Scientist: The target is a TIGR03067 domain-containing protein from Thermodesulfobacteriota: MAAFMKPKRITLWAIMVFCLALMQMAADAAGAQPANFNVIAGKWARIDGNYTLRVEDVTSQGAANVHYFNPGEIHVAENQISTQEGRIKLFVKLQDKGYPGCTYNLLYYPGQDALAGVYYQAALGQTYNVVFVRK

The starting binder is a nanobody, numbered sequentially along its chain: QVQLVETGGGSVQAGDSLTLSCAASERISNFDFLGWYRQVPGKEREPVAALKVSNGNTNYADSVEGRFTISRDNAKNTMYLRMSSLKPEDTAVYYCAAFTLLRGVDLKSYWGQGTQVTVSS

All structures and outcomes here are computed, so a prediction, not an assay, decides how each mutant fares.

Tell me whether F33->L + L107->N in the binder affects how it binds. F33 rests on target I47 and V131, and L107 on target Y109 and Q112.

Colleague: It seems to: predicted binding weakens sharply, and no reliable pose emerges. Shrinking one hydrophobic side chain and making another polar probably costs packing, though their effects can't be separated.

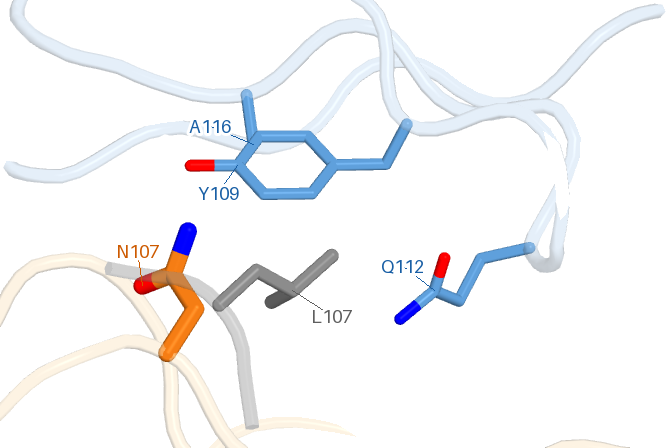
Binder L107->N overlaid on the parent pose near target Y109, Q112 and A116, with the old side chain gray, the new one orange and target residues blue. In every panel, a dashed line is a polar contact in that particular model; a bond that most other predictions lack is treated as absent in the text.

Scientist: Is binding lost with G56->D? This CDR2 glycine has no stable contact with the target.

Colleague: No, it's predicted to be preserved. Aspartate makes no lasting contact either, which may be why its charge is tolerated. The parent sequence stays unchanged.

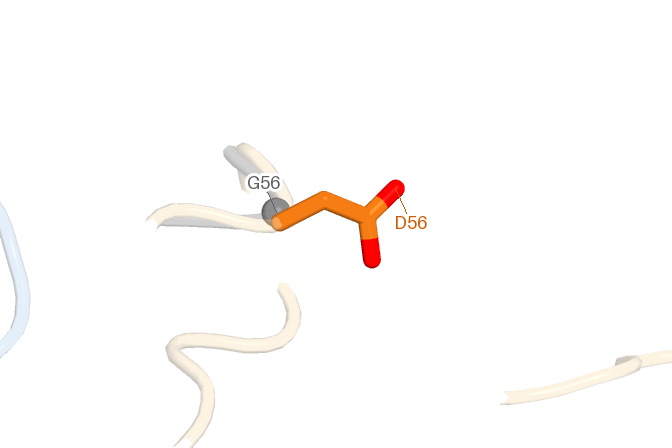
Binder G56->D, with no target residue close enough to show.

Scientist: In CDR3, G104 grazes target G117, V118 and N129, while L107 lies against target Y109 and Q112. If G104->S + L107->F were the only difference from the parent sequence, would binding remain the same?

Colleague: No, it would be expected to decrease. Serine meets target V118 and hydrogen-bonds to N129, phenylalanine adds target A116, and binder K52 gains a salt bridge to target D48. But binder L101 loses target A116 and binder P47 loses target D113, so the new contacts may displace more useful ones.

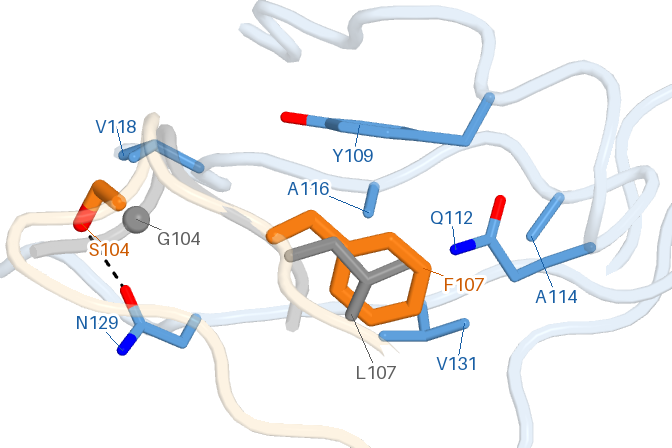
Binder G104->S + L107->F near target Y109, Q112, A116, V118 and N129.

Scientist: Tell me whether D106->E + L107->F affects binding. D106 only brushes target Y109, which L107 also contacts.

Colleague: It seems to: modelled binding weakens. Glutamate stays just as peripheral, while phenylalanine adds target A116 and V131 to leucine's contacts. The ring may fit less well despite reaching farther.

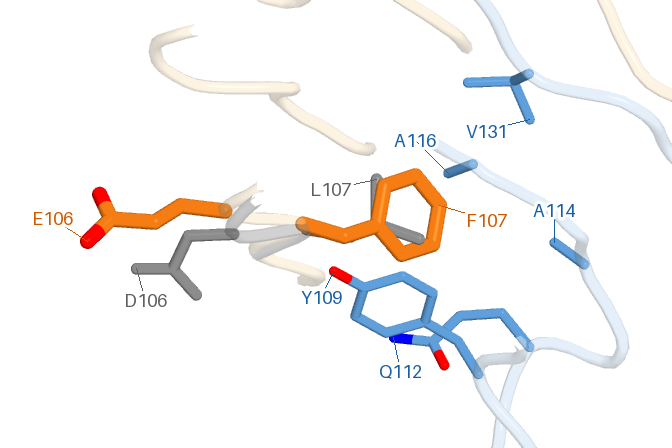
Binder D106->E + L107->F near target Y109, Q112, A116 and V131.

Scientist: Is binding lost with V105->D + S109->Q? The backbone of V105 hydrogen-bonds to target Y109, and binder S109 sits against target Q112 and hydrogen-bonds to it.

Colleague: Yes, predicted binding declines steeply, leaving no trustworthy pose. Aspartate could be costly to shield from water, or glutamine too long to reproduce serine's bond.

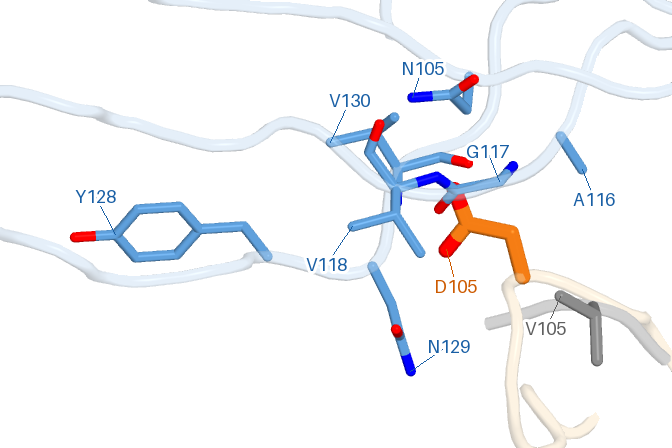
Binder V105->D overlaid on the parent pose near target A116, G117, V118 and N129.

Scientist: Would binding remain the same with only G104->A + L107->I? Again, the glycine skims target G117, V118 and N129, and the leucine meets target Y109 and Q112.

Colleague: No, it's predicted to decrease. Alanine finds no stable partner, and isoleucine trades target Q112 for A116. Binder K52 gains target I47, but binder L101 loses target A116. Branching closer to the backbone at 107 may disturb the loop's fit.

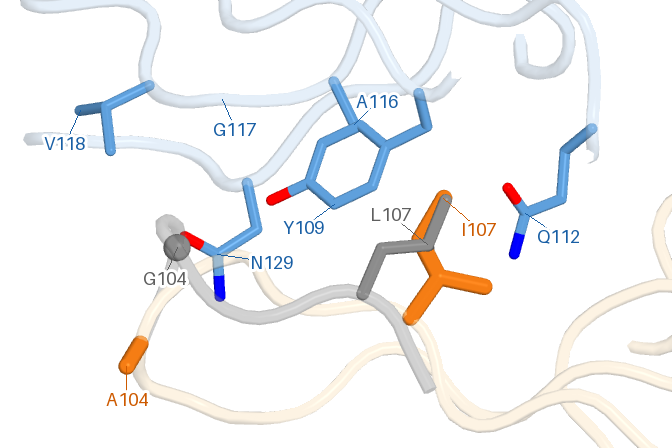
Binder G104->A + L107->I near target Y109, Q112, A116, G117 and N129.

Scientist: Tell me whether A50->V + L107->K affects binding. A50 nestles against target I47 and V133, and L107 against target Y109 and Q112.

Colleague: It seems to: computed binding weakens greatly, with no convincing placement of the binder. Valine may crowd a tight spot, or lysine's charge may be unwelcome where leucine packs.

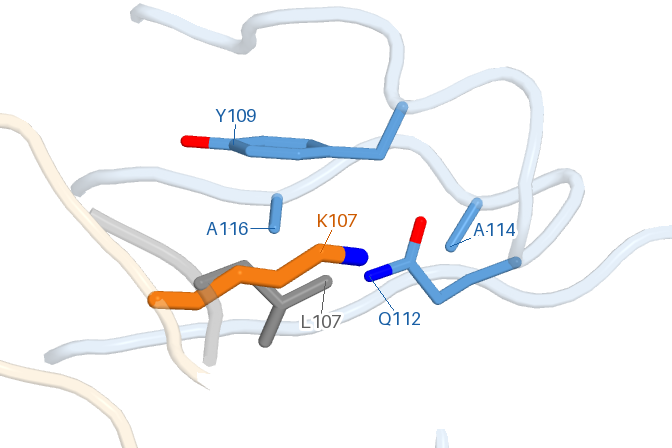
Binder L107->K overlaid on the parent pose near target Y109, Q112, A114 and A116.

Scientist: Is binding lost with R103->Y? The arginine just reaches target N129.

Colleague: No, it's preserved in the prediction. Tyrosine only grazes target V118 and N129, so neither side chain seems to contribute much. The swap isn't kept.

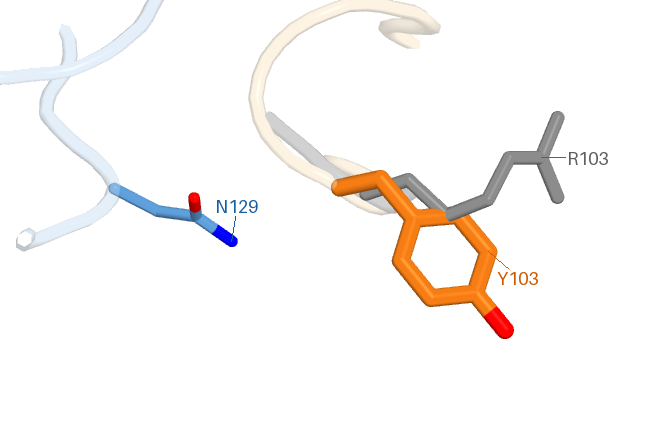
Binder R103->Y near target N129.

Scientist: Take that arginine by target N129 together with the leucine on target Y109 and Q112. If R103->S + L107->F were the only difference, would binding remain the same?

Colleague: No, it would be expected to decrease. Serine has no lasting contact, and phenylalanine adds target A116. Binder L101 shifts from target A116 to V131, the binder's L102 backbone bonds to target N129, and binder V105 meets the target's own L107. The recurring decline suggests that phenylalanine is the problem, though it never appears alone.

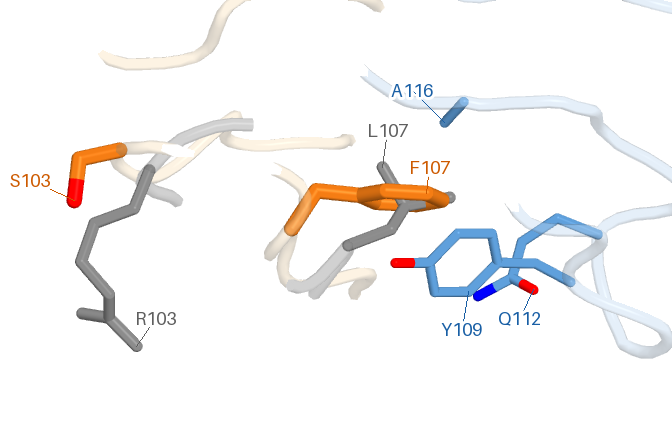
Binder R103->S + L107->F near target Y109, Q112 and A116.

Scientist: Tell me whether N59->T affects binding. This CDR2 asparagine leans on target A45.

Colleague: It seems to: predicted binding improves, and this mutant becomes the parent sequence. Threonine contacts target I47 instead, as binder K52 now does too. Binder N57 moves its hydrogen bond from the backbone of target D48 to that of I47, and binder N55 takes over the vacated partner. Threonine's methyl group plausibly suits the hydrophobic isoleucine and helps CDR2 settle.

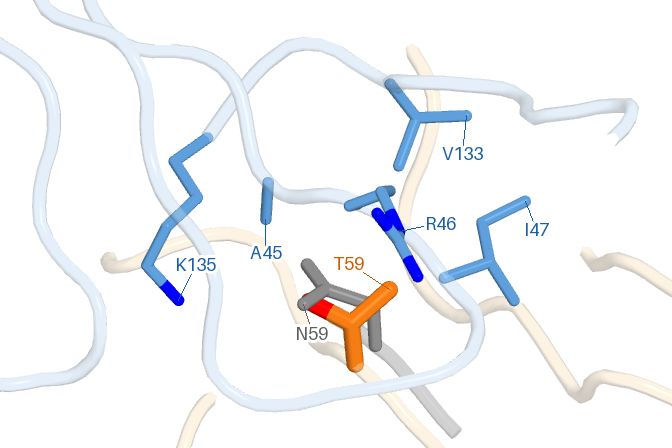
Binder N59->T near target A45, R46, I47 and V133.

Scientist: Is binding lost with A50->Y + R103->E? A50 now rests on target I47, and R103 still brushes target N129.

Colleague: Yes, modelled binding declines drastically, and no dependable pose remains. Both mutants that enlarge binder A50 fare badly, suggesting little room there, although the charge reversal could also matter.

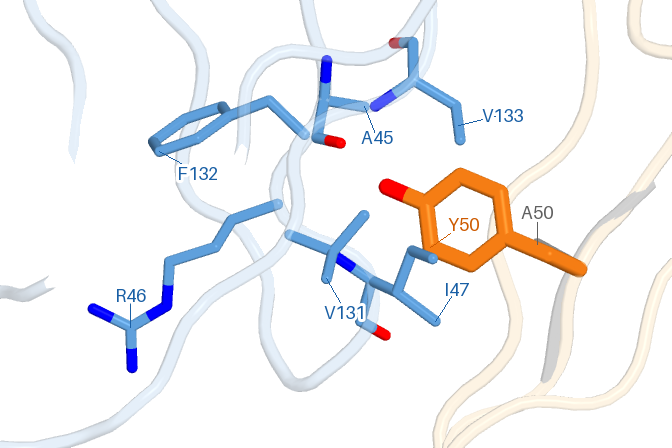
Binder A50->Y overlaid on the parent pose near target A45, I47, V131 and V133.

Scientist: If V105->L + D106->Q were the only difference from the parent sequence, would binding remain the same? V105 bonds through its backbone to target Y109, which D106 grazes.

Colleague: No, it's predicted to decrease sharply. Both contacts persist, and leucine adds target G117 and V118, so the local contacts don't explain it. In CDR2, however, the K52, N55 and N57 contacts that accompany N59->T revert, hinting that the whole binder shifts.

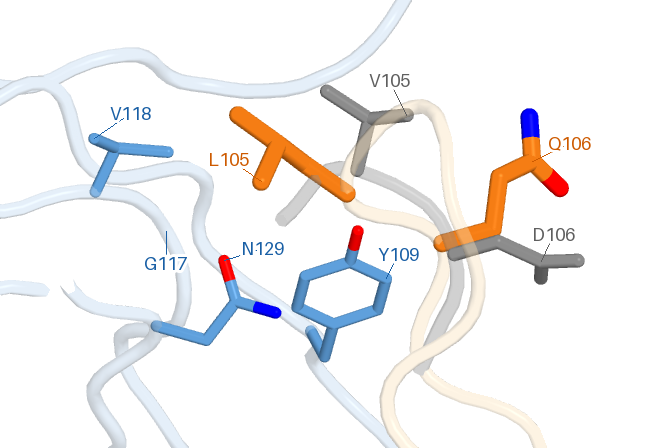
Binder V105->L + D106->Q near target Y109, G117, V118 and N129.

Scientist: Tell me whether N57->R + L107->F affects binding. N57 bonds to the backbone of target I47 and lies against D48 and G49; binder L107 still meets target Y109 and Q112.

Colleague: It seems to: computed binding weakens. Arginine stays against target D48 and G49 but loses the hydrogen bond and forms no salt bridge. Binder N55 loses its bond too, while phenylalanine adds target A116 and V131. Either the lost bonds or the ring's bulk could be responsible.

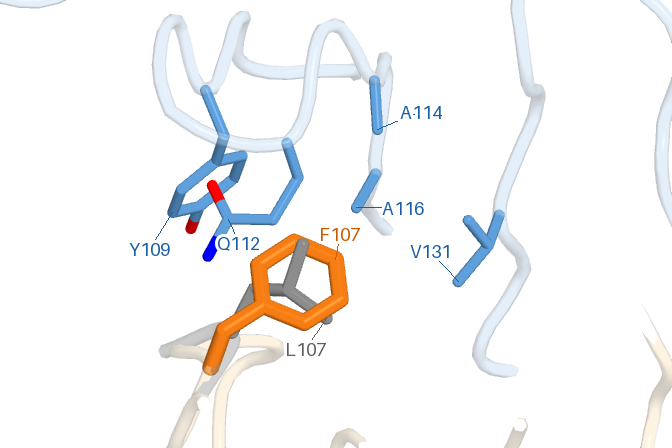
Binder L107->F near target Y109, Q112, A116 and V131.

Scientist: Is binding lost with F33->Y + N57->F? F33, in CDR1, sits on target I47 and V131, and N57 has that same hold on target I47, D48 and G49.

Colleague: No, a gain is predicted, and both swaps enter the parent sequence. Tyrosine keeps the same partners, while F57 spreads across target I47, D48, G49 and N50. Binder L107 also gains a backbone hydrogen bond to target Q112. A flat ring may suit this target loop, where glycine leaves the backbone accessible, but neither swap can take sole credit.

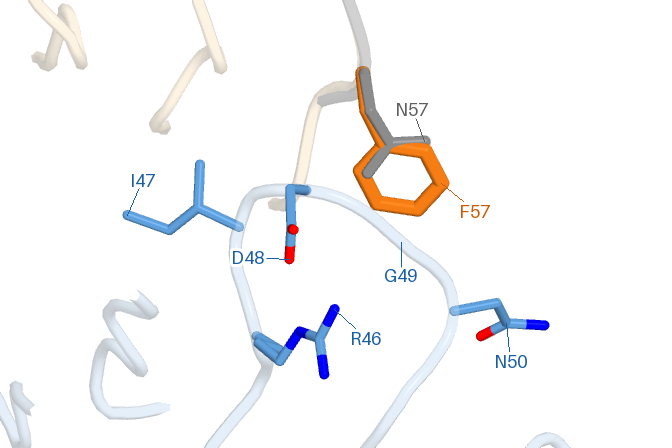
Binder N57->F near target I47, D48, G49 and N50.

Scientist: Would binding remain the same with only Y33->L + L101->Y? Y33 contacts target I47 and V131. L101, in CDR3, now lies against target A116, G117 and N129, bonding to the last through its own backbone.

Colleague: No, it would be expected to fall a long way. L33 keeps both partners, but Y101 meets only target N129 and V131, without the bond. Binder P47 loses target R134, and binder N55 and D62 lose their bonds to the backbones of target D48 and K135. Leucine may cover its hydrophobic patch less fully than a ring, or tyrosine may push CDR3 out of place.

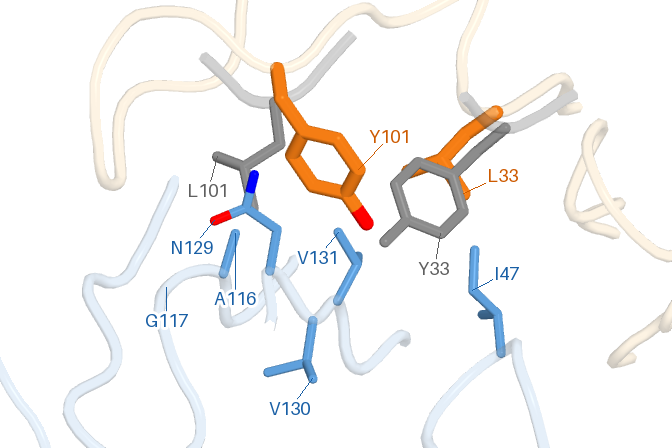
Binder Y33->L + L101->Y near target I47, A116, G117, N129 and V131.

Scientist: Tell me whether L101->P + G104->P affects binding. Both old residues use their backbones to hydrogen-bond to target N129, and L101 also rests on target A116, G117 and N129.

Colleague: It seems to: predicted binding improves, and both swaps are kept. Neither proline holds a stable contact, but binder L102 takes over target A116, G117 and N129. Binder V105 loses its bond to target Y109, and binder S109 keeps only its hydrogen bond to target Q112. Proline restricts the backbone, so one or both may hold CDR3 in a shape that presents L102.

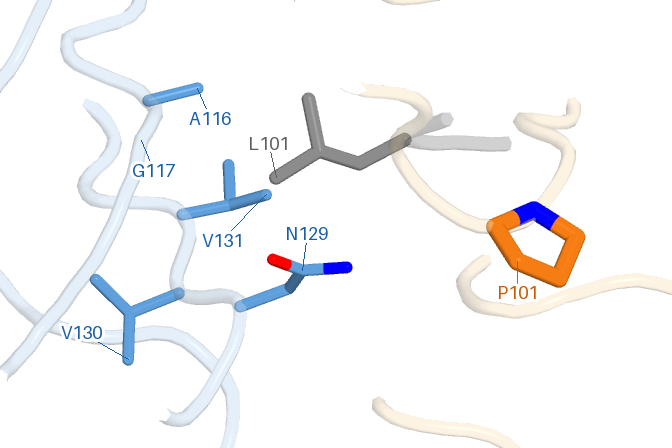
Binder L101->P near target A116, G117, N129 and V131.

Scientist: Which design is best overall?

Colleague: The one carrying F33->Y + N57->F + N59->T + L101->P + G104->P. It has a confidently modelled interface and is predicted to bind far better than the start: QVQLVETGGGSVQAGDSLTLSCAASERISNFDYLGWYRQVPGKEREPVAALKVSNGFTTYADSVEGRFTISRDNAKNTMYLRMSSLKPEDTAVYYCAAFTPLRPVDLKSYWGQGTQVTVSS

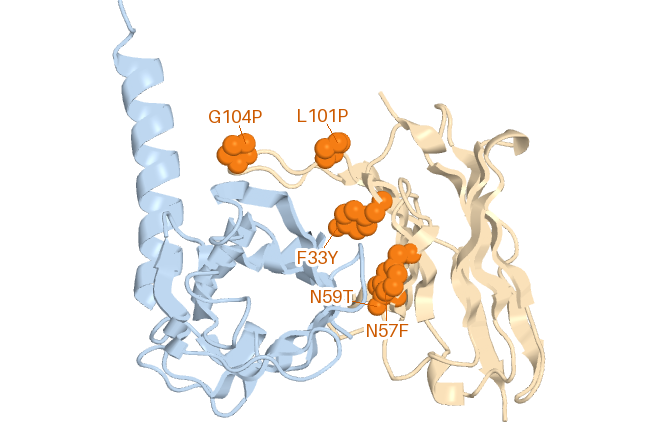
The final complex, with the target pale blue, the binder pale orange and the side chains that differ from the start as orange spheres.

Scientist: What does this target want from a binder?

Colleague: The predictions favor an aromatic ring at binder 33 over target I47 and V131, and another at binder 57 along the target's I47 to N50 loop, supported by binder K52 and N55. Threonine is favored at binder 59, although it has no steady contact in the final complex.

In CDR3, they favor leucine at 107 against target Y109 and Q112, and leucine at 102 against target A116, G117 and N129, with prolines at binder 101 and 104. Target Q112 is a hub, hydrogen-bonded by binder Y37 and S109 and flanked by binder F99 and W111. Acidic framework residues supply the salt bridges: binder D62 to target K43 and K135, and binder E65 to target K135.

The predictions discourage enlarging binder A50, putting leucine at 33, or replacing V105 or L107, though each warning comes from paired swaps. Extra contacts alone are a poor guide: phenylalanine at binder 107 touches more of the target, yet every mutant carrying it is predicted to bind worse.